The surface our binder covers is a largely hydrophobic helical stretch that runs into a loop. The target is an antibiotic biosynthesis monooxygenase from Actinomycetota, possibly just one domain of it, and the binder is a 77-residue minibinder.

Target: MIVVTEHRAGDDFLAPATQLLEVLAAAEGFISGQVGRSPDEPDIWIVSTRWRDVGSMRRGFGSFDAKVAAAPVMLSASDRVSAYEVLVQATPGELVDRSSDRA

Starting design: SPLEKLKQILENLKDLLSQLEEEGSASEAQEAAFELLAEMPEEYVEAYPEHLNNPEVKEIFAEMDRLKIEIIEIMNQ

Co-folded model of the target and the binder:
């Protein structure tokens, strides 16, 4: 599973977004996460996380600590769809069909 | 600490109210943030039942209730 949110915010976004990733990174089934900012539009950010499956994603975001950390990040989120199934994944020299990751 | 987490929830409600007062309406993301924040006093008590009778926690809950009322009024405009 991939969760990606887009945000319009100032430089003070980095701290709460980093704290959210720290909490989520401790959750079972967390794979990776990133906070990114557009170099061309520096008030536009993304928060991206990758999860083993839907269940691990829901448990990770559903914890009390994750909700505390997520709330200030959500205040600037756009209204776009944020949760995605991983259908194809590539790493250096490898391409993998992951359509079976649905749990 | 649990109490500091509760204070953070309170500050998040204050920040949301401030945004809504400035903007005059709520986005879907702000409504989702409110729904998340509004359930957290109950989740706090479930996680830390020993705090149910703590006077500081009760004062924070009372302030949260006032903020929730103000936020709901803006969302219903």
């Amino acid at each position: 599973m991939i969760v990606v949110t887009e945000h319009r915010a100032g430089d003070d976004f980095l701290a709460p977004a980093t704290q959210l990733l720290e909490v989520l990174a401790a959750a079972e089934g967390f794979i990776s996460g990133q906070v990114g900012r557009s170099p061309d539009e520096p008030d536009i950010w993304i928060v991206s996380t990758r999860w083993r499956d839907v269940g691990s994603m829901r448990r990770g975001f559903g914890s009390f600590d994750a909700k505390v950390a997520a709330a200030p990040v959500m205040l600037s989120a756009s209204d776009r769809v944020s949760a995605y199934e991983v259908l194809v994944q590539a790493t250096p020299g490898e391409l993998v069909d992951r359509s079976s990751d649905r749990a | 600490s649990p109490l500091e987490k509760l204070k953070q929830i309170l500050e998040n409600l204050k920040d949301l109210l401030s945004q809504l007062e400035e903007e005059g309406s709520a986005s879907e993301a702000q409504e989702a943030a409110f729904e998340l924040l509004a359930e957290m006093p109950e989740e706090y008590v479930e996680a830390y039942p020993e705090h149910l009778n703590n006077p500081e926690v009760k004062e924070i809950f009372a302030e949260m209730d006032r903020l929730k009322i103000e936020i709901i009024e803006i969302m219903n405009q």

The binder lays its first two helices along this stretch. At one end are the target's F64 and V68, flanked by the charged D65 and K67. Then come A71, P72, M74 and L75, and finally the loop from A77 to D79. Every structure and outcome here is computed, not measured.

## Positions 33 and 44

Our first candidate, A33G's glycine aside, keeps a hydrophobic side chain at the interface: it is A33->G + Y44->M, and it is predicted to bind far worse than the start. The binder's A33 touches the target's M74, and Y44 meets F64. With both replaced, no reliable complex emerges. Losing a methyl group or an aromatic ring could each be costly.

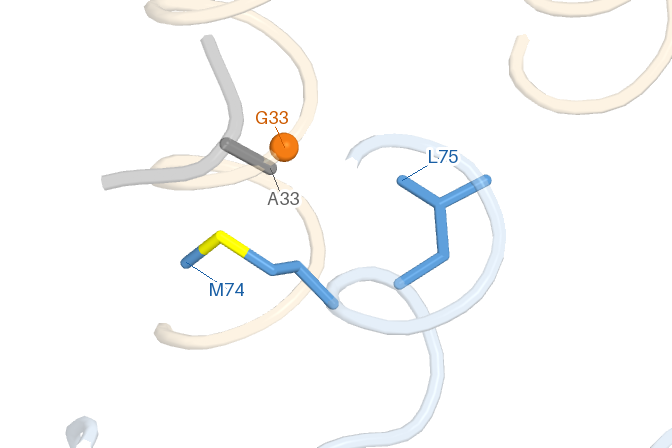
A33->G near the target's M74 and L75, with the old side chain gray, the new one orange and target residues blue. Dashes in these pictures mark polar contacts in a single prediction; the text goes by what most predictions agree on, which may be fewer bonds.

## Position 36

L36->W is predicted to bind worse. Leucine in the binder's second helix lies against the target's K67 and A71, while the tryptophan version cannot be placed with confidence. The rigid double ring is probably too bulky here.

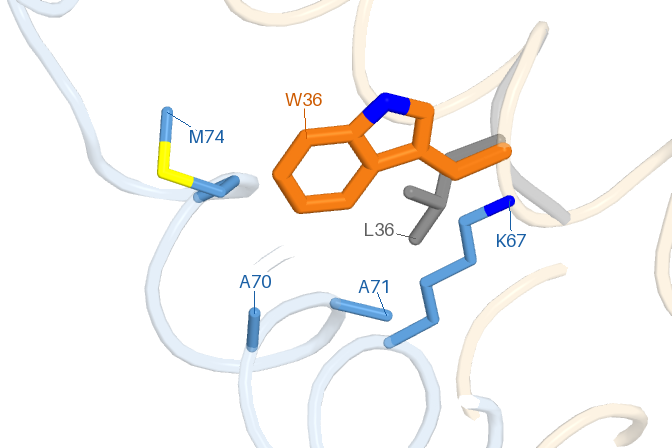
L36->W beside the target's K67, A70, A71 and M74.

## Positions 29 and 33

With A29->E + A33->V, predicted binding is worse. Valine keeps the target's M74 and adds L75, but glutamate gives up alanine's contact with A77 and its backbone hydrogen bond to D79. The binder's E28 also loses a backbone hydrogen bond to D79, and N12 leaves P72. Placing another acid against D79 may hurt, though valine could share the blame.

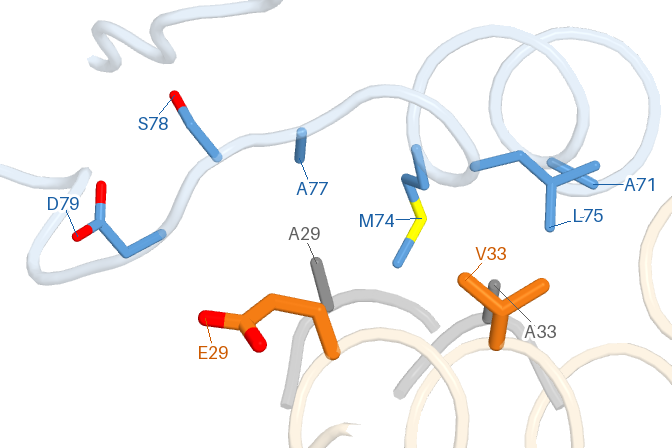
A29->E + A33->V with the target's M74, L75 and A77 to D79.

## Position 30

Next is Q30->W, predicted to bind far worse. The glutamine, in the second helix, only grazes the target's L75, yet tryptophan leaves no dependable model of the complex. So faint a contact does not explain the result, although crowding is possible.

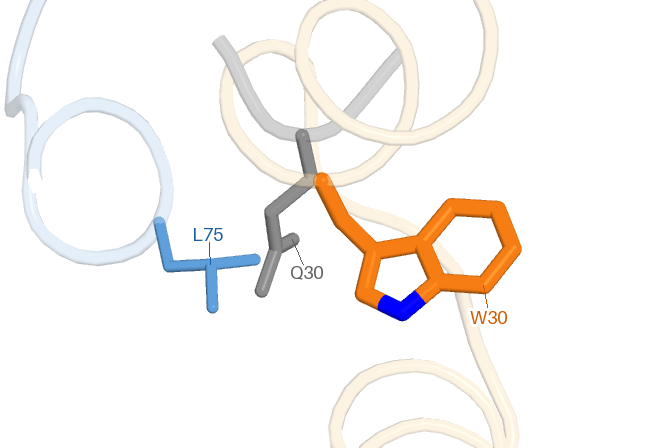
Q30->W near the target's L75.

## Positions 5 and 43

K5->R + E43->Q is expected to bind much worse. Both original residues touch the target's F64, and each forms a salt bridge, K5 with D65 and E43 with K67. The new binder's placement is uncertain. Glutamine removes a charge and arginine reshapes one, and we cannot separate their effects.

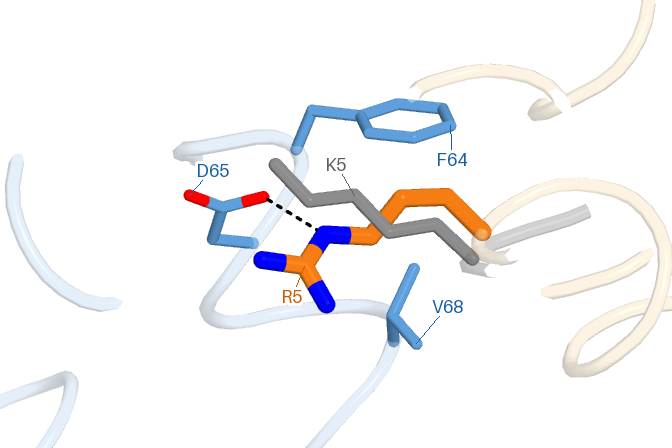
K5->R with the target's F64, D65 and V68.

## Position 15

For D15->T, predicted binding is about the same. Aspartate in the first helix just brushes the target's L75, whereas threonine rests against it. The closer contact brings no clear benefit, and the starting design remains the running best.

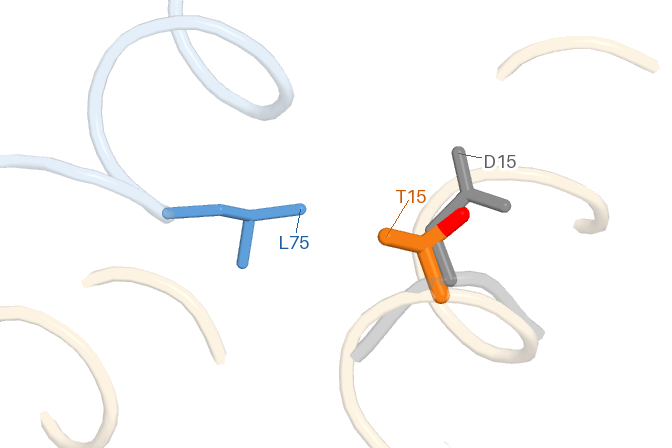
D15->T beside the target's L75.

## Position 12

N12->Y is predicted to bind worse. Like asparagine, tyrosine in the first helix touches the target's A71 and P72. Elsewhere, the binder's Y48 gains F64, but L16 loses L75 and A33 loses M74. The large ring may lever the binder off that end of the site.

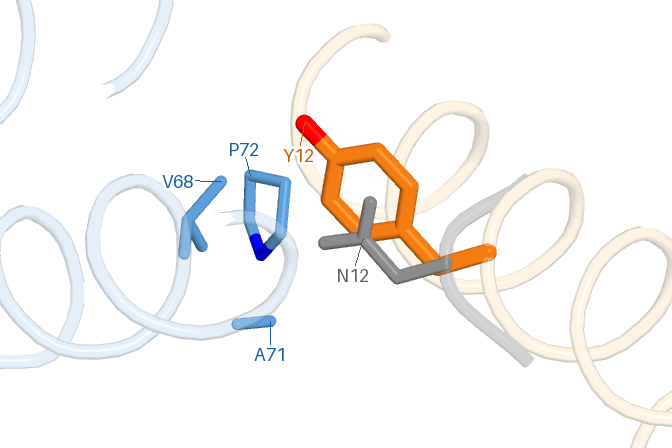
N12->Y with the target's V68, A71 and P72.

## Position 16

The candidate L16->Y is predicted to bind far worse. Leucine in the first helix makes a hydrophobic contact with the target's L75, and with tyrosine no convincing complex forms. A longer, flatter side chain with a polar tip may fit that neighbor poorly.

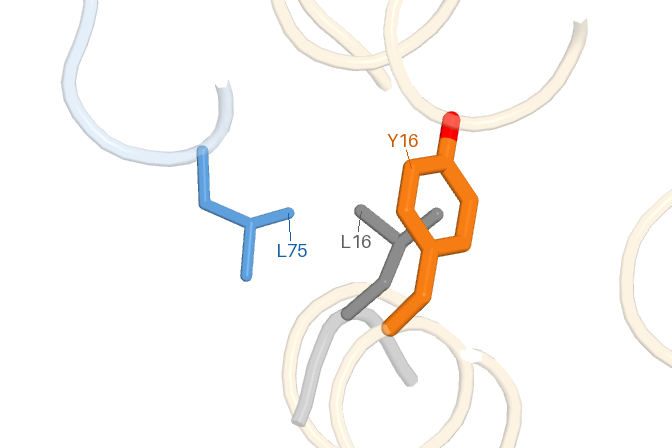
L16->Y next to the target's L75.

## Positions 33 and 40

A33->V + M40->E gives much worse predicted binding. Alanine touches the target's M74, and methionine spans F64, K67 and V68. After the substitutions, the binder has no trustworthy position. Burying a charge beside F64 and V68 is a plausible cost, but valine also appeared in an earlier weaker candidate.

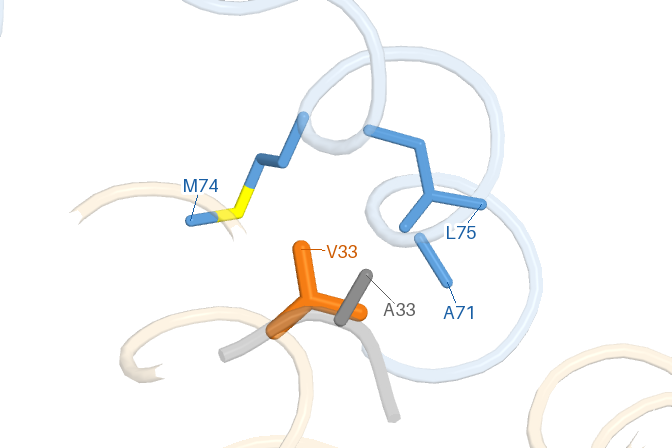
A33->V with the target's A71, M74 and L75.

## Positions 12 and 43

N12->G + E43->F is predicted to bind far worse, and its arrangement on the target is unresolved. Glycine removes the side chain that meets the target's A71 and P72, and may loosen the helix. Phenylalanine cannot make glutamate's salt bridge to K67. Either could be responsible.

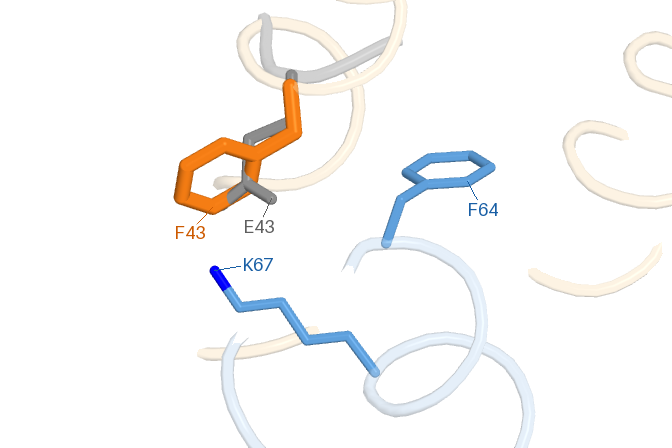
E43->F beside the target's F64 and K67.

## Positions 36 and 44

L36->M + Y44->F is predicted to bind far better, and becomes the running best. Methionine keeps the target's K67 and A71 and reaches M74 too. Phenylalanine stays against F64, now joined by the binder's Y48 from a loop. Meanwhile the binder's N12 loses P72, and E39 loses its salt bridge to K67.

A flexible hydrophobic chain may follow the surface more closely, and a ring without a hydroxyl may be easier to bury. Neither substitution is tried alone, so the credit goes to the pair, which we carry forward.

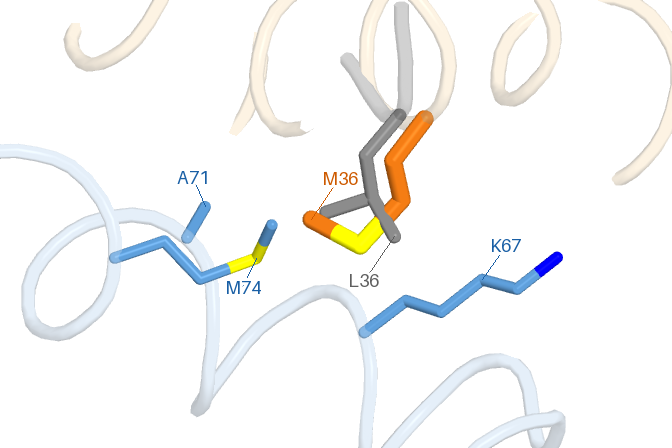
L36->M with the target's K67, A71 and M74.

## Position 44

Against this new running best, F44->L is predicted to bind far worse. Phenylalanine meets the target's F64, while the leucine version finds no secure placement. Together with the earlier methionine candidate, this suggests that the position needs an aromatic ring, beyond simply being hydrophobic.

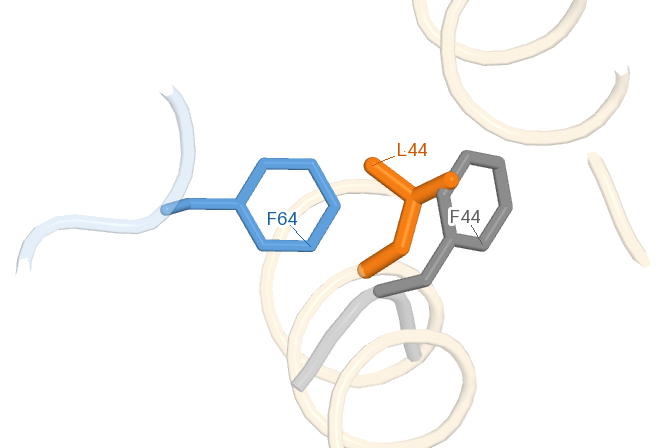
F44->L beside the target's F64.

## Positions 5 and 36

For K5->M + M36->E, the prediction is much worse binding, with no credible complex. Methionine cannot replace lysine's salt bridge to the target's D65. Glutamate brings a charge to the position that touches K67, A71 and M74, where the surroundings are mostly nonpolar. Both may contribute.

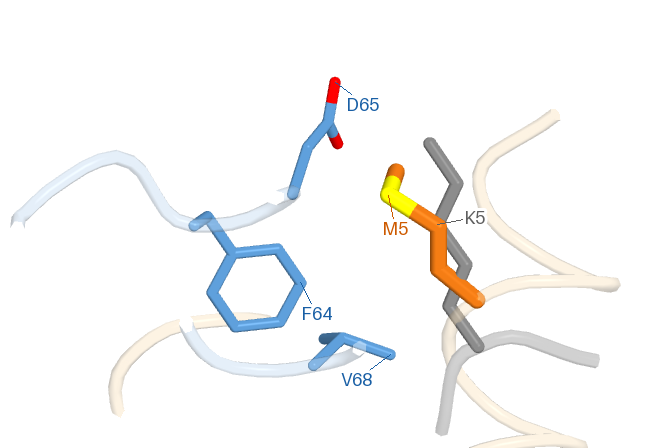
K5->M with the target's F64, D65 and V68.

## Position 12 again

N12->S is predicted to bind better, and joins M36 and F44 in the running best. Asparagine rests on the target's A71, whereas serine only skims A71, P72 and L75. Added contact hardly explains the gain. A small side chain may let the helices settle, which fits the tyrosine result, though glycine, tried only in a pair, warns against assuming smaller is always better.

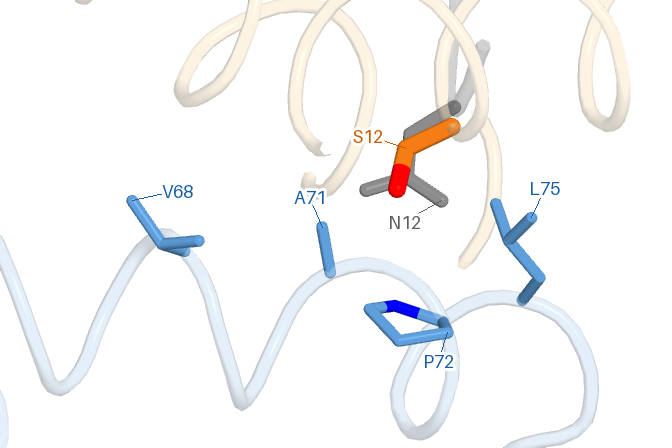
N12->S with the target's V68, A71, P72 and L75.

## Position 40

M40->S is predicted to bind far worse. Serine keeps the target's F64 but loses methionine's contacts with K67 and V68, and the binder's A33 leaves M74. The binder's K5 gains V68, E43 lies closer against K67, and E39 recovers its salt bridge. These apparently cannot make up for the missing hydrophobic bulk.

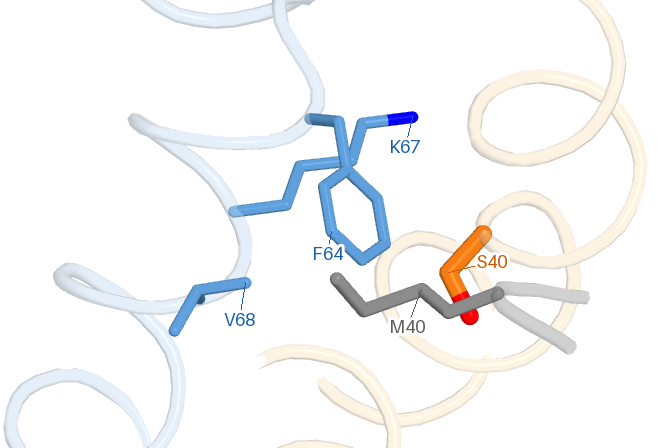
M40->S with the target's F64, K67 and V68.

## Position 40 again

With M40->F, predicted binding is far worse. Phenylalanine touches the target's F64, K67 and V68 just as methionine does, but the binder's I9 loses F64. The contacts only partly explain so large a drop. Perhaps a rigid ring displaces a neighbor that flexible methionine accommodates.

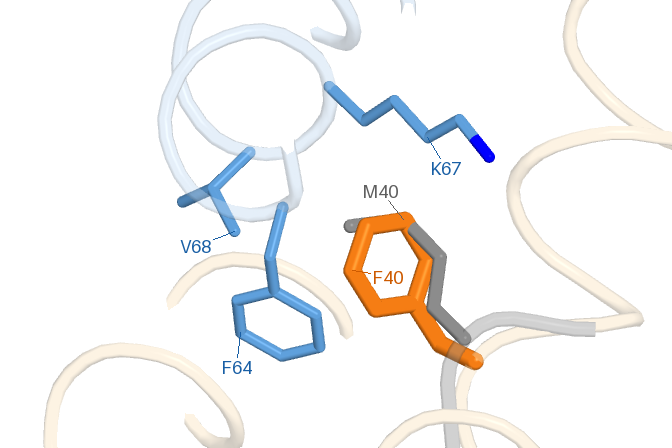
M40->F with the target's F64, K67 and V68.

## What this target wants

The best design overall carries N12->S + L36->M + Y44->F. It is predicted to bind far better than the start, with a confidently modelled interface.

Final design: SPLEKLKQILESLKDLLSQLEEEGSASEAQEAAFEMLAEMPEEFVEAYPEHLNNPEVKEIFAEMDRLKIEIIEIMNQ

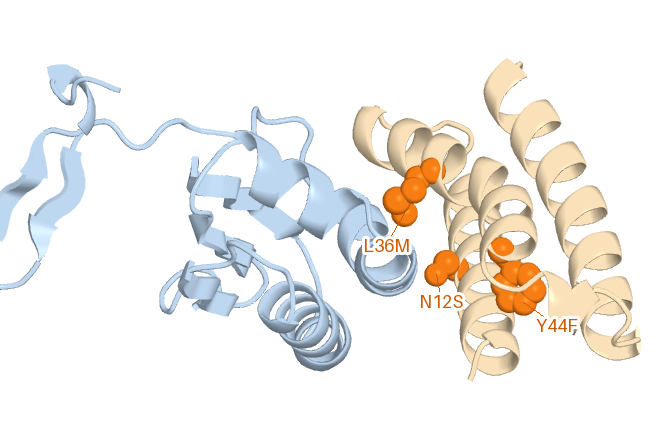
The final complex, with the target pale blue, the binder pale orange and side chains that differ from the start as orange spheres.

The predictions favor a hydrophobic cluster around the target's F64, built from the binder's I9, M40, F44 and Y48. Position 44 appears to need an aromatic ring, and position 40 a long, flexible, nonpolar chain. Further along, they favor methionine at 36, in combination with F44, a small serine at 12, and leucine at 16 against the target's L75.

They also support keeping the binder's alanines at 29 and 33, and its K5 and E43 salt bridges to the target's D65 and K67, although these positions change only in paired substitutions. They argue against large rings at binder positions 12, 16, 30, 36 and 40 and, less certainly, against acids at 29, 36 and 40. On this surface, predicted binding seems to depend more on well-fitting side chains than on extra contacts.